Minibinder design against a STAS/SEC14 domain-containing protein

The target is a STAS/SEC14 domain-containing protein from Gammaproteobacteria.

Target sequence: MPVKTVIDIEKNLVTHTINGGFGLVDIEPAWRAMLVDPKFQAGMNVLWDFRLGMQTSSFSADDMRHIVSMTAEHIKQRGAEYKLALLAPRDLYFGLSRMFEAYGDEIPIKIHAFRSMQEALDWLKE

Starting binder sequence: MKDLAELVRQYRSQGFSDEEIFLKVAEEIKDEDPEAAIEIALFGANNAKDPEVRAKFERFLREAS

This is the structural model for those sequences.
Amino acid sequence: MPVKTVIDIEKNLVTHTINGGFGLVDIEPAWRAMLVDPKFQAGMNVLWDFRLGMQTSSFSADDMRHIVSMTAEHIKQRGAEYKLALLAPRDLYFGLSRMFEAYGDEIPIKIHAFRSMQEALDWLKE
Amino acid sequence: MKDLAELVRQYRSQGFSDEEIFLKVAEEIKDEDPEAAIEIALFGANNAKDPEVRAKFERFLREAS
Repeated sequence: MPVKTVIDIEKNLVTHTINGGFGLVDIEPAWRAMLVDPKFQAGMNVLWDFRLGMQTSSFSADDMRHIVSMTAEHIKQRGAEYKLALLAPRDLYFGLSRMFEAYGDEIPIKIHAFRSMQEALDWLKE
Repeated sequence: MKDLAELVRQYRSQGFSDEEIFLKVAEEIKDEDPEAAIEIALFGANNAKDPEVRAKFERFLREAS
């Protein structure tokens, strides 16, 4: 499974690290598994780390809309007002991360794309 | 900089497909963030199933180079 999830209660942070190709079939199960993990607490901040990811042809704009809908439908369980950082270095993923910011604006959370891990971590601590 | 979320909502309300919206966003931001615009257009070109839509992305990429 190309998504590895670490839940850090002390930092109030969930980190999903992507290694290799990914699509909705990888993202959604990882997200749902997070919700039932004993360490998860509603409203935890989250970092999606795409630095080792590879683009797959299976991830679409429809998939992006699906993730937005899933998040909104489960807002009581996931929480609101948390920060979602997308760490996407140059090349293939930053533009997609910007599109996710735009599509996800309707969710009552804060979404930002970053090219630097340090900038993402600094923002998550604000 | 433009409010991308509002633009996406406007395009969606006008009936554009998500692929068309990706192209329109790339066109809107190309002067302010050409690197992101090219990335969005590359994704669109690689994932478009309709040859006419793919051609629009490829034209965008050609003109951006």

All structures and changes in binding described here come from computation, not experiment.

Round 1. The first substitution is p.Arg12Lys, in the binder's helix 1, where the arginine rests against target Arg65, positive beside positive. Predicted affinity is essentially unchanged, and the starting design remains the running best. The lysine packs on target Tyr103 but is still near Arg65, so the swap probably leaves the repulsion unresolved.

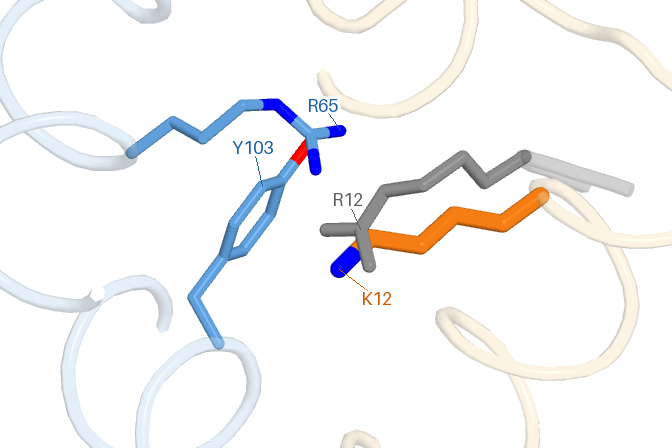
p.Arg12Lys beside target Arg65 and Tyr103, with the old side chain gray, the new one orange and target residues blue. The close-ups each come from a single predicted structure, whose polar contacts are dashed; a bond that most other predictions lack is treated as absent in the text.

Round 2. In helix 3, p.Asn46Gln lengthens an amide that only grazes target Gln55. The variant comes out level in the prediction and is not kept. Glutamine also reaches target Ser57 and Leu92, but apparently too lightly to matter.

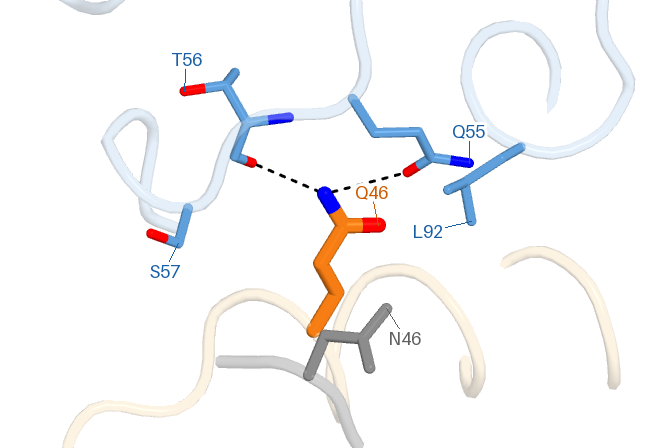
p.Asn46Gln with target Gln55, Thr56, Ser57 and Leu92.

Round 3. Next comes p.Leu4Met + p.Arg9Lys + p.Asp18Ile. In helix 1, Leu4 brushes target Arg98 and Ala102, and Arg9 forms a salt bridge with target Asp105. Asp18, in helix 2, packs on the target's Ala61 and Tyr103, hydrogen-bonds to that tyrosine and pairs with Arg65, while lying near the like-charged Asp62. The combination underperforms in silico and is dropped. It has no reliable placement on the target, so the contacts cannot tell us which substitution is responsible.

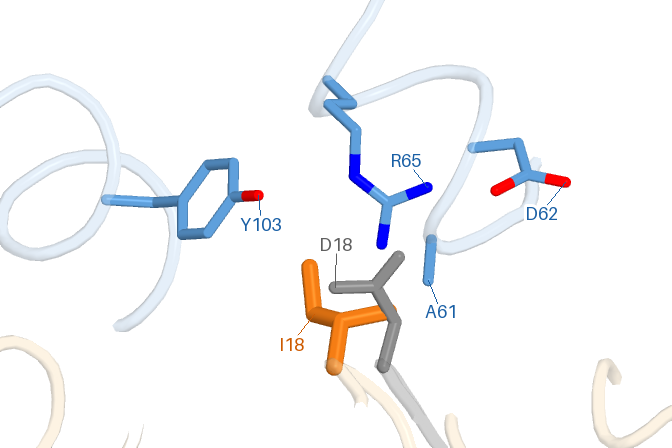
p.Asp18Ile with target Ala61, Asp62, Arg65 and Tyr103.

Round 4. The substitution p.Asp33Glu extends a binder loop residue that just reaches target Arg98. Predicted affinity holds roughly steady, and the running best stands. The variant's position is uncertain, so I cannot say whether the longer acid gets any closer to the arginine.

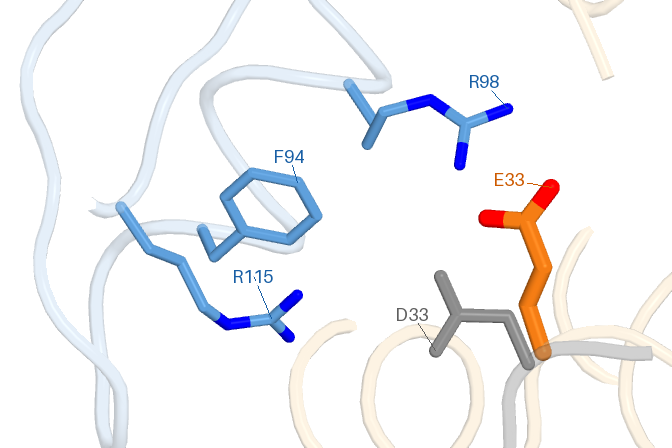
p.Asp33Glu, overlaid on the earlier design's pose, with target Phe94, Arg98 and Arg115.

Round 5. With p.Lys56Gln, helix 4 loses a charge at a position that makes no consistent target contact. The two designs perform alike in silico, and lysine stays. Glutamine finds no lasting partner either, as expected away from the interface.

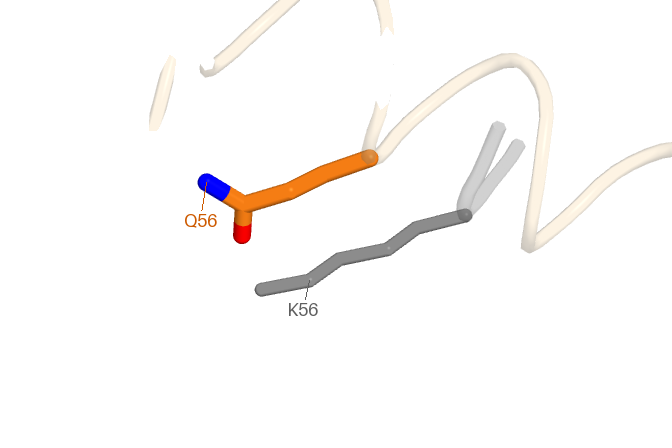
p.Lys56Gln, with no target residue near enough to draw.

Round 6. Three helix 3 residues change in p.Glu35Trp + p.Ile40Phe + p.Phe43Lys. Glu35 makes a salt bridge with target Arg115, Ile40 lies against target Gly95 and Met99, and Phe43 sits on target Phe59, Ser60 and Leu96. Predicted affinity falls, and the set is discarded. No trustworthy complex emerges. Losing an ion pair, crowding the glycine and putting a charge on a nonpolar patch are all plausible costs that this round cannot separate.

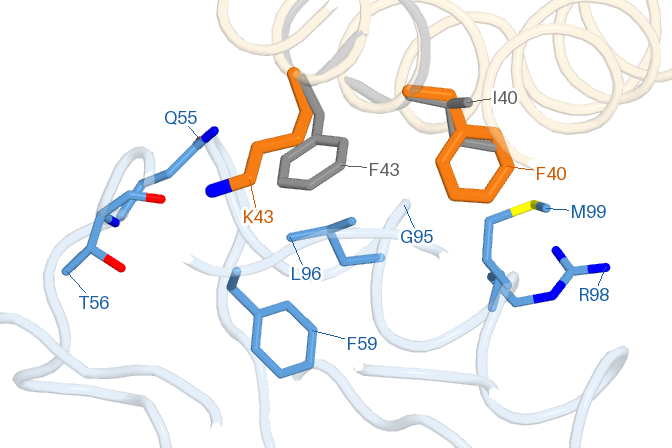
p.Phe43Lys and p.Ile40Phe, overlaid on the earlier design's pose, with target residues including Phe59, Gly95, Leu96 and Met99.

Round 7. In p.Leu4Ile + p.Val8Thr + p.Ile40Thr, the binder residues replaced are Leu4, at the edge of target Arg98 and Ala102, Val8, against target Tyr103, and Ile40, against target Gly95 and Met99. This design comes out behind in the prediction and is set aside. Its pose is unresolved, but two threonines would bring hydroxyls into hydrophobic contacts, where shedding water may go unrewarded.

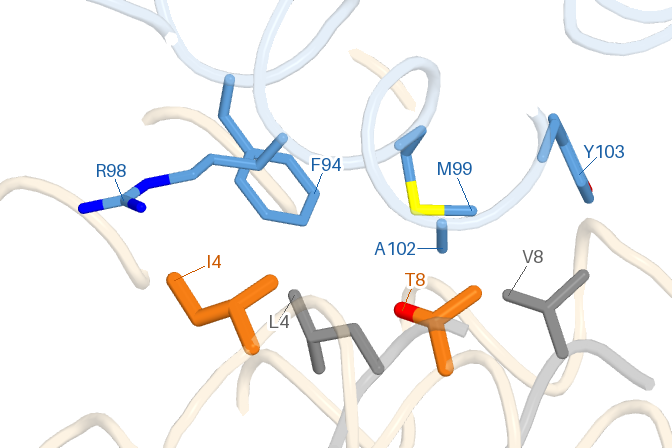
p.Val8Thr and p.Leu4Ile with target Phe94, Arg98, Met99, Ala102 and Tyr103.

Round 8. The combination p.Ala5Lys + p.Asp18Val + p.Glu39Asn spans three helices. Ala5 touches target Ala102 and Asp105, and Asp18 sits among target Ala61, Asp62, Arg65 and Tyr103. Glu39 packs on target Asp91 and Gly95 and hydrogen-bonds to the glycine's backbone. Predicted affinity rises sharply, and this becomes the running best. Lys5 keeps the alanine's partners, Val18 packs on Ala61, Arg65 and Tyr103, and Asn39 retains Asp91. Elsewhere, binder Val8, Arg12 and Leu42 pick up target Ala102, Tyr103 and Asp91 respectively, while binder Phe22 leaves Tyr103. Removing acids beside two target aspartates may outweigh the lost salt bridge and hydrogen bonds, though no single substitution can take the credit here.

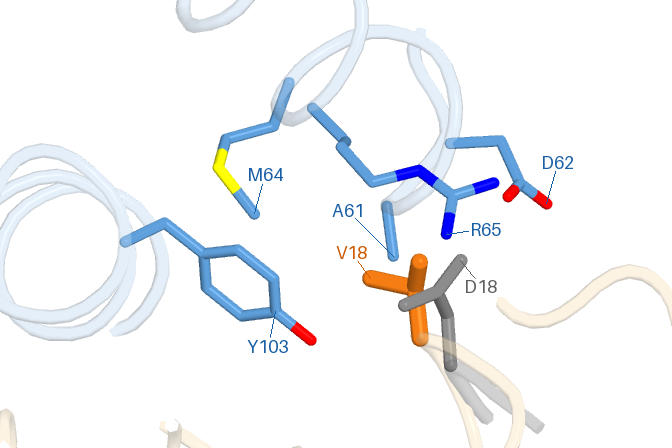
p.Asp18Val with target Ala61, Asp62, Met64, Arg65 and Tyr103.

Round 9. On this new background, p.Leu42Gln puts an amide in place of a helix 3 leucine that packs on target Asp91 and Leu92. The variant underperforms badly in silico, so leucine stays. It cannot be docked with confidence. I infer that the position needs nonpolar character, whether for the target contact or for the binder's own packing.

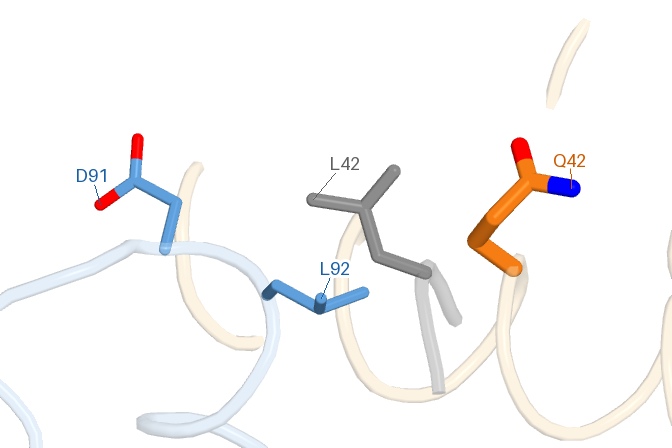
p.Leu42Gln with target Asp91 and Leu92.

Round 10. Now we have p.Phe22Ala + p.Glu35Asp + p.Asn46Leu. Phe22, in helix 2, covers target Ala61, Met64, Leu96 and Met99. Glu35 pairs with target Arg115, close to the target's acidic Asp91. Asn46 now packs on target Gln55 and Leu92, hydrogen-bonding to Gln55 and the Thr56 backbone. The trio comes out far behind in the prediction and is rejected. There is no dependable pose to inspect. Removing the ring could leave a hydrophobic cavity, but the shorter acid and the lost amide are also suspects.

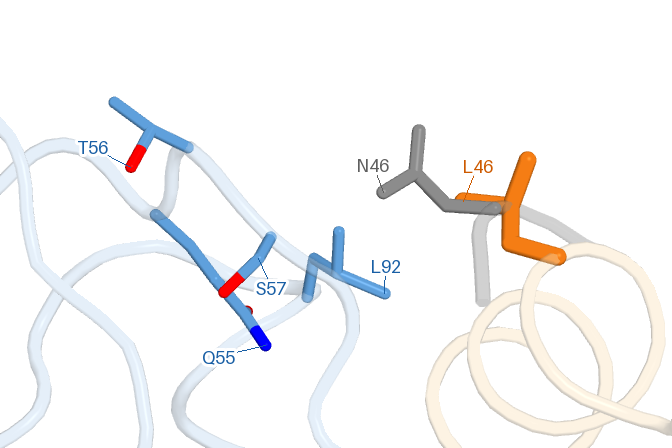
p.Asn46Leu with target Gln55, Thr56, Ser57 and Leu92.

Round 11. This round tests p.Arg12Tyr + p.Phe43Met + p.Asn47Tyr. Arg12 leans on target Tyr103, and Phe43 contacts target Phe59, Ser60, Ala61, Leu92 and Leu96. Asn47, a turn further along helix 3, hydrogen-bonds to the backbone of target Thr56 and Phe59. Predicted affinity falls steeply, and none of the three is kept. The binding mode is uncertain. Methionine may fill the phenylalanine's site poorly, or a tyrosine may be too bulky beside the target loop.

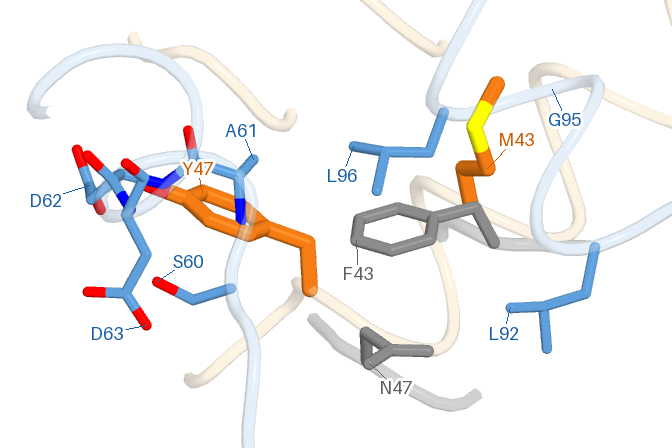
p.Asn47Tyr and p.Phe43Met, overlaid on the earlier design's pose, with target residues including Ser60, Ala61, Leu92 and Leu96.

Round 12. In p.Val8Phe + p.Phe22Tyr + p.Asn39Thr, the outgoing residues are Val8, on target Ala102 and Tyr103, Phe22, on the patch around target Met64 and Met99, and Asn39, on target Asp91. The design underperforms by a wide margin in silico, leaving the running best in place. Without a credible pose, I can only suggest crowding at binder position 8 or a buried hydroxyl at 22, and the threonine may contribute too.

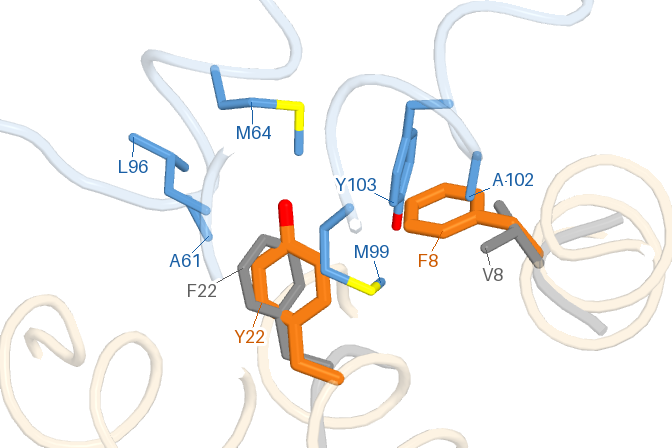
p.Phe22Tyr and p.Val8Phe, overlaid on the earlier design's pose, with target residues including Met64, Met99, Ala102 and Tyr103.

Round 13. On its own, p.Phe43Trp enlarges the ring seated between the target's Phe59–Ala61 stretch and its Leu92 and Leu96. Predicted affinity falls a long way, and phenylalanine is retained. The variant finds no well-defined position. Together with the lysine and methionine variants, this suggests a site that selects for phenylalanine's shape as well as its hydrophobicity.

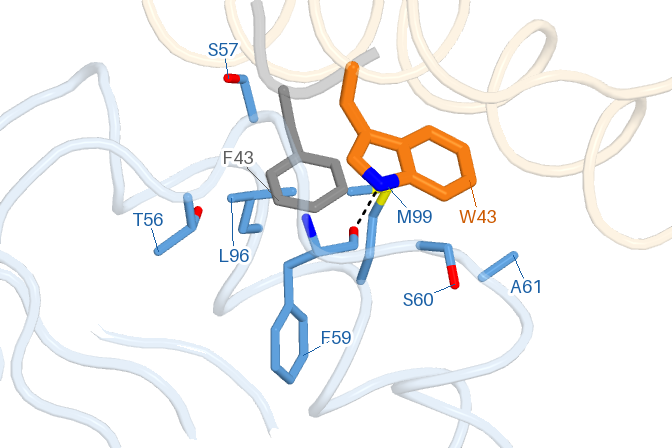
p.Phe43Trp with target residues including Phe59, Ser60, Ala61 and Leu96.

Round 14. The substitution p.Asn47Ser shortens the side chain that hydrogen-bonds to the backbone of target Thr56 and Phe59. It comes out far ahead in the prediction and becomes the running best. Serine makes only glancing contact with target Phe59, Ser60 and Ala61. However, binder Asn39 gains a hydrogen bond to target Arg115, and binder Glu19 no longer lies close to the like-charged target Asp62. A smaller residue perhaps lets the binder settle more comfortably, which would also fit the result with tyrosine.

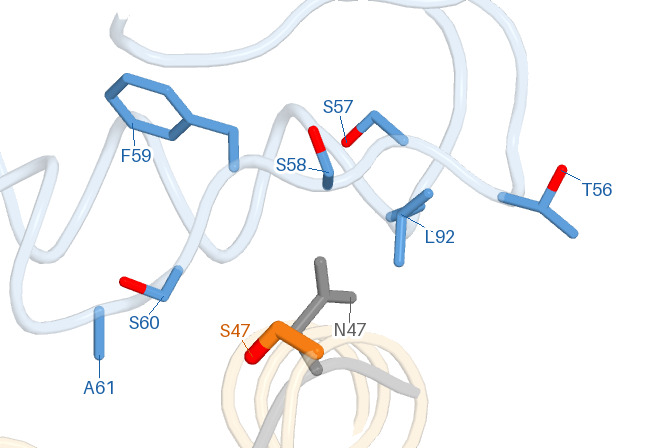
p.Asn47Ser with the target's Thr56–Ala61 stretch and Leu92.

Round 15. Next door, p.Asn46His replaces an asparagine that now packs on target Gln55 and Leu92. Predicted affinity hardly moves, so asparagine stays. Histidine keeps that packing and hydrogen-bonds to the backbone of target Gln55 and Ser57. Binder Val18 and Phe43 gain target Asp62 and Tyr93 respectively, but the Asn39 bond to target Arg115 and the Leu42 contact with target Leu92 disappear. The gains and losses seem to cancel.

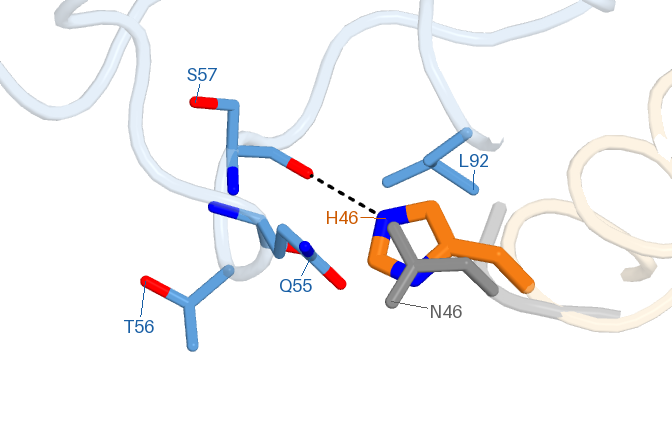
p.Asn46His with target Gln55, Thr56, Ser57 and Leu92.

Round 16. With p.Asn39Glu, the original glutamate replaces the amide that packs on target Asp91 and hydrogen-bonds to target Arg115. The variant comes out well behind in the prediction and is dropped. Although its pose is unreliable, repulsion from Asp91 is a likely cause, with binder Glu35 already nearby. This isolates one substitution from round 8 and shows that, on the present background, the prediction strongly prefers asparagine.

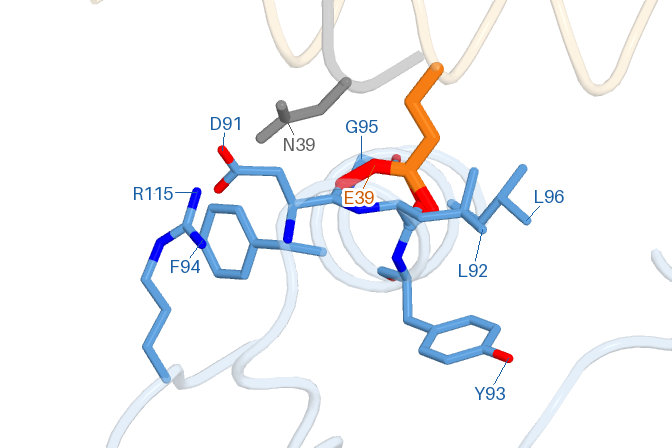
p.Asn39Glu with target residues including Asp91, Gly95 and Arg115.

Round 17. The next set is p.Lys5Ser + p.Ile40Val + p.Leu42Arg. Lys5 packs on target Ala102 and Asp105, by now forming a salt bridge with the latter. Ile40 covers target Gly95 and Met99, and Leu42 meets target Asp91 and Leu92. Predicted affinity falls heavily, and the set is discarded. No convincing complex is modelled. Arginine at binder position 42 echoes the polar substitution of round 9, but the lost salt bridge and the shorter valine could also matter.

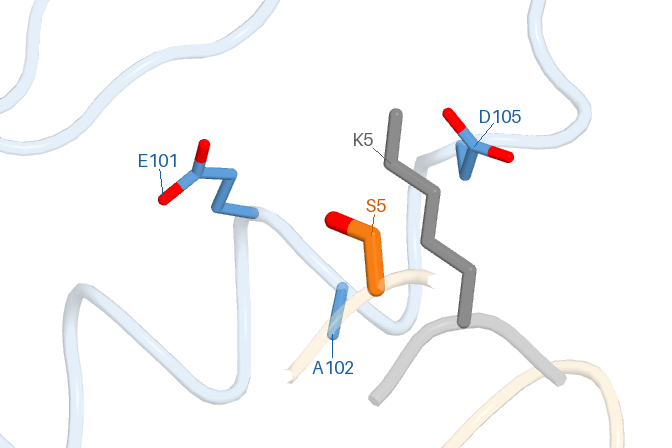
p.Lys5Ser with target Glu101, Ala102 and Asp105.

Round 18. In helix 3, p.Ala36Leu enlarges a residue that scarcely reaches target Arg98. The variant outperforms the running best in silico and is kept. Leucine packs on Arg98, probably using the nonpolar stem of its side chain. Binder Val18 also gains target Asp62. The added packing apparently outweighs the loss of a salt bridge from binder Asp33 to Arg98, and of the Leu42 contacts with target Asp91 and Leu92.

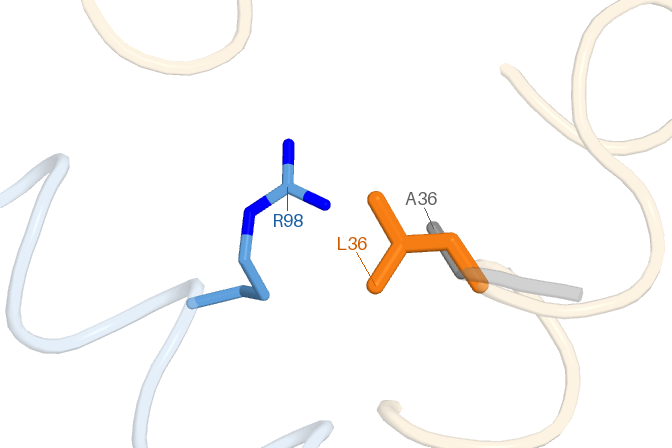
p.Ala36Leu with target Arg98.

The best design overall is that of round 18, carrying p.Ala5Lys + p.Asp18Val + p.Ala36Leu + p.Glu39Asn + p.Asn47Ser. Its predicted affinity is far above that of the starting design, and its interface is modelled with confidence.

Final binder sequence: MKDLKELVRQYRSQGFSVEEIFLKVAEEIKDEDPELAINIALFGANSAKDPEVRAKFERFLREAS

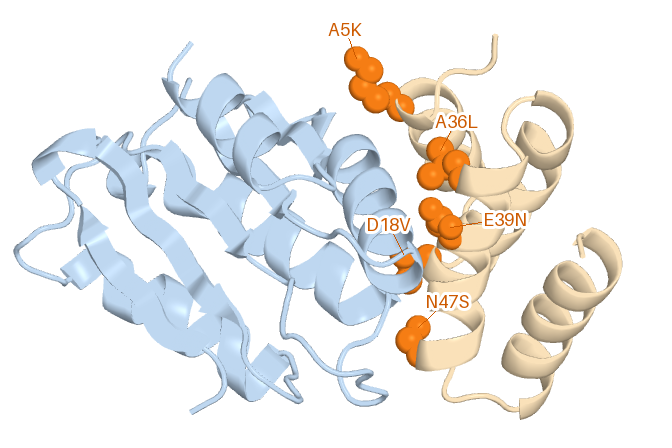
The final complex, with the target pale blue, the binder pale orange and side chains that differ from the start as orange spheres.

For this target, the predictions favor a closely fitted hydrophobic center. Binder Phe43 lies on target Phe59, Leu92 and Leu96, and Phe22 on target Ala61, Met64 and Met99. Binder Val25 and Ile40 also meet Met99, while Val8, Val18 and Ile21 gather around target Tyr103, and Leu36 covers target Arg98. Phenylalanine at binder position 43 and leucine at 36 have support from single substitutions, whereas the evidence at 8, 18, 22 and 40 comes only from combinations.

Around that center, the predictions favor neutral asparagine at binder position 39, beside target Asp91, and a small serine at 47, against the target loop. Binder Lys5 and Glu35 pair with target Asp105 and Arg115, though neither is tested alone. Position 46 tolerates asparagine, glutamine or histidine. The changes to avoid are an acid at 39, a larger ring at 43 and a polar residue at 42, even though Leu42 no longer packs on the target in the final model.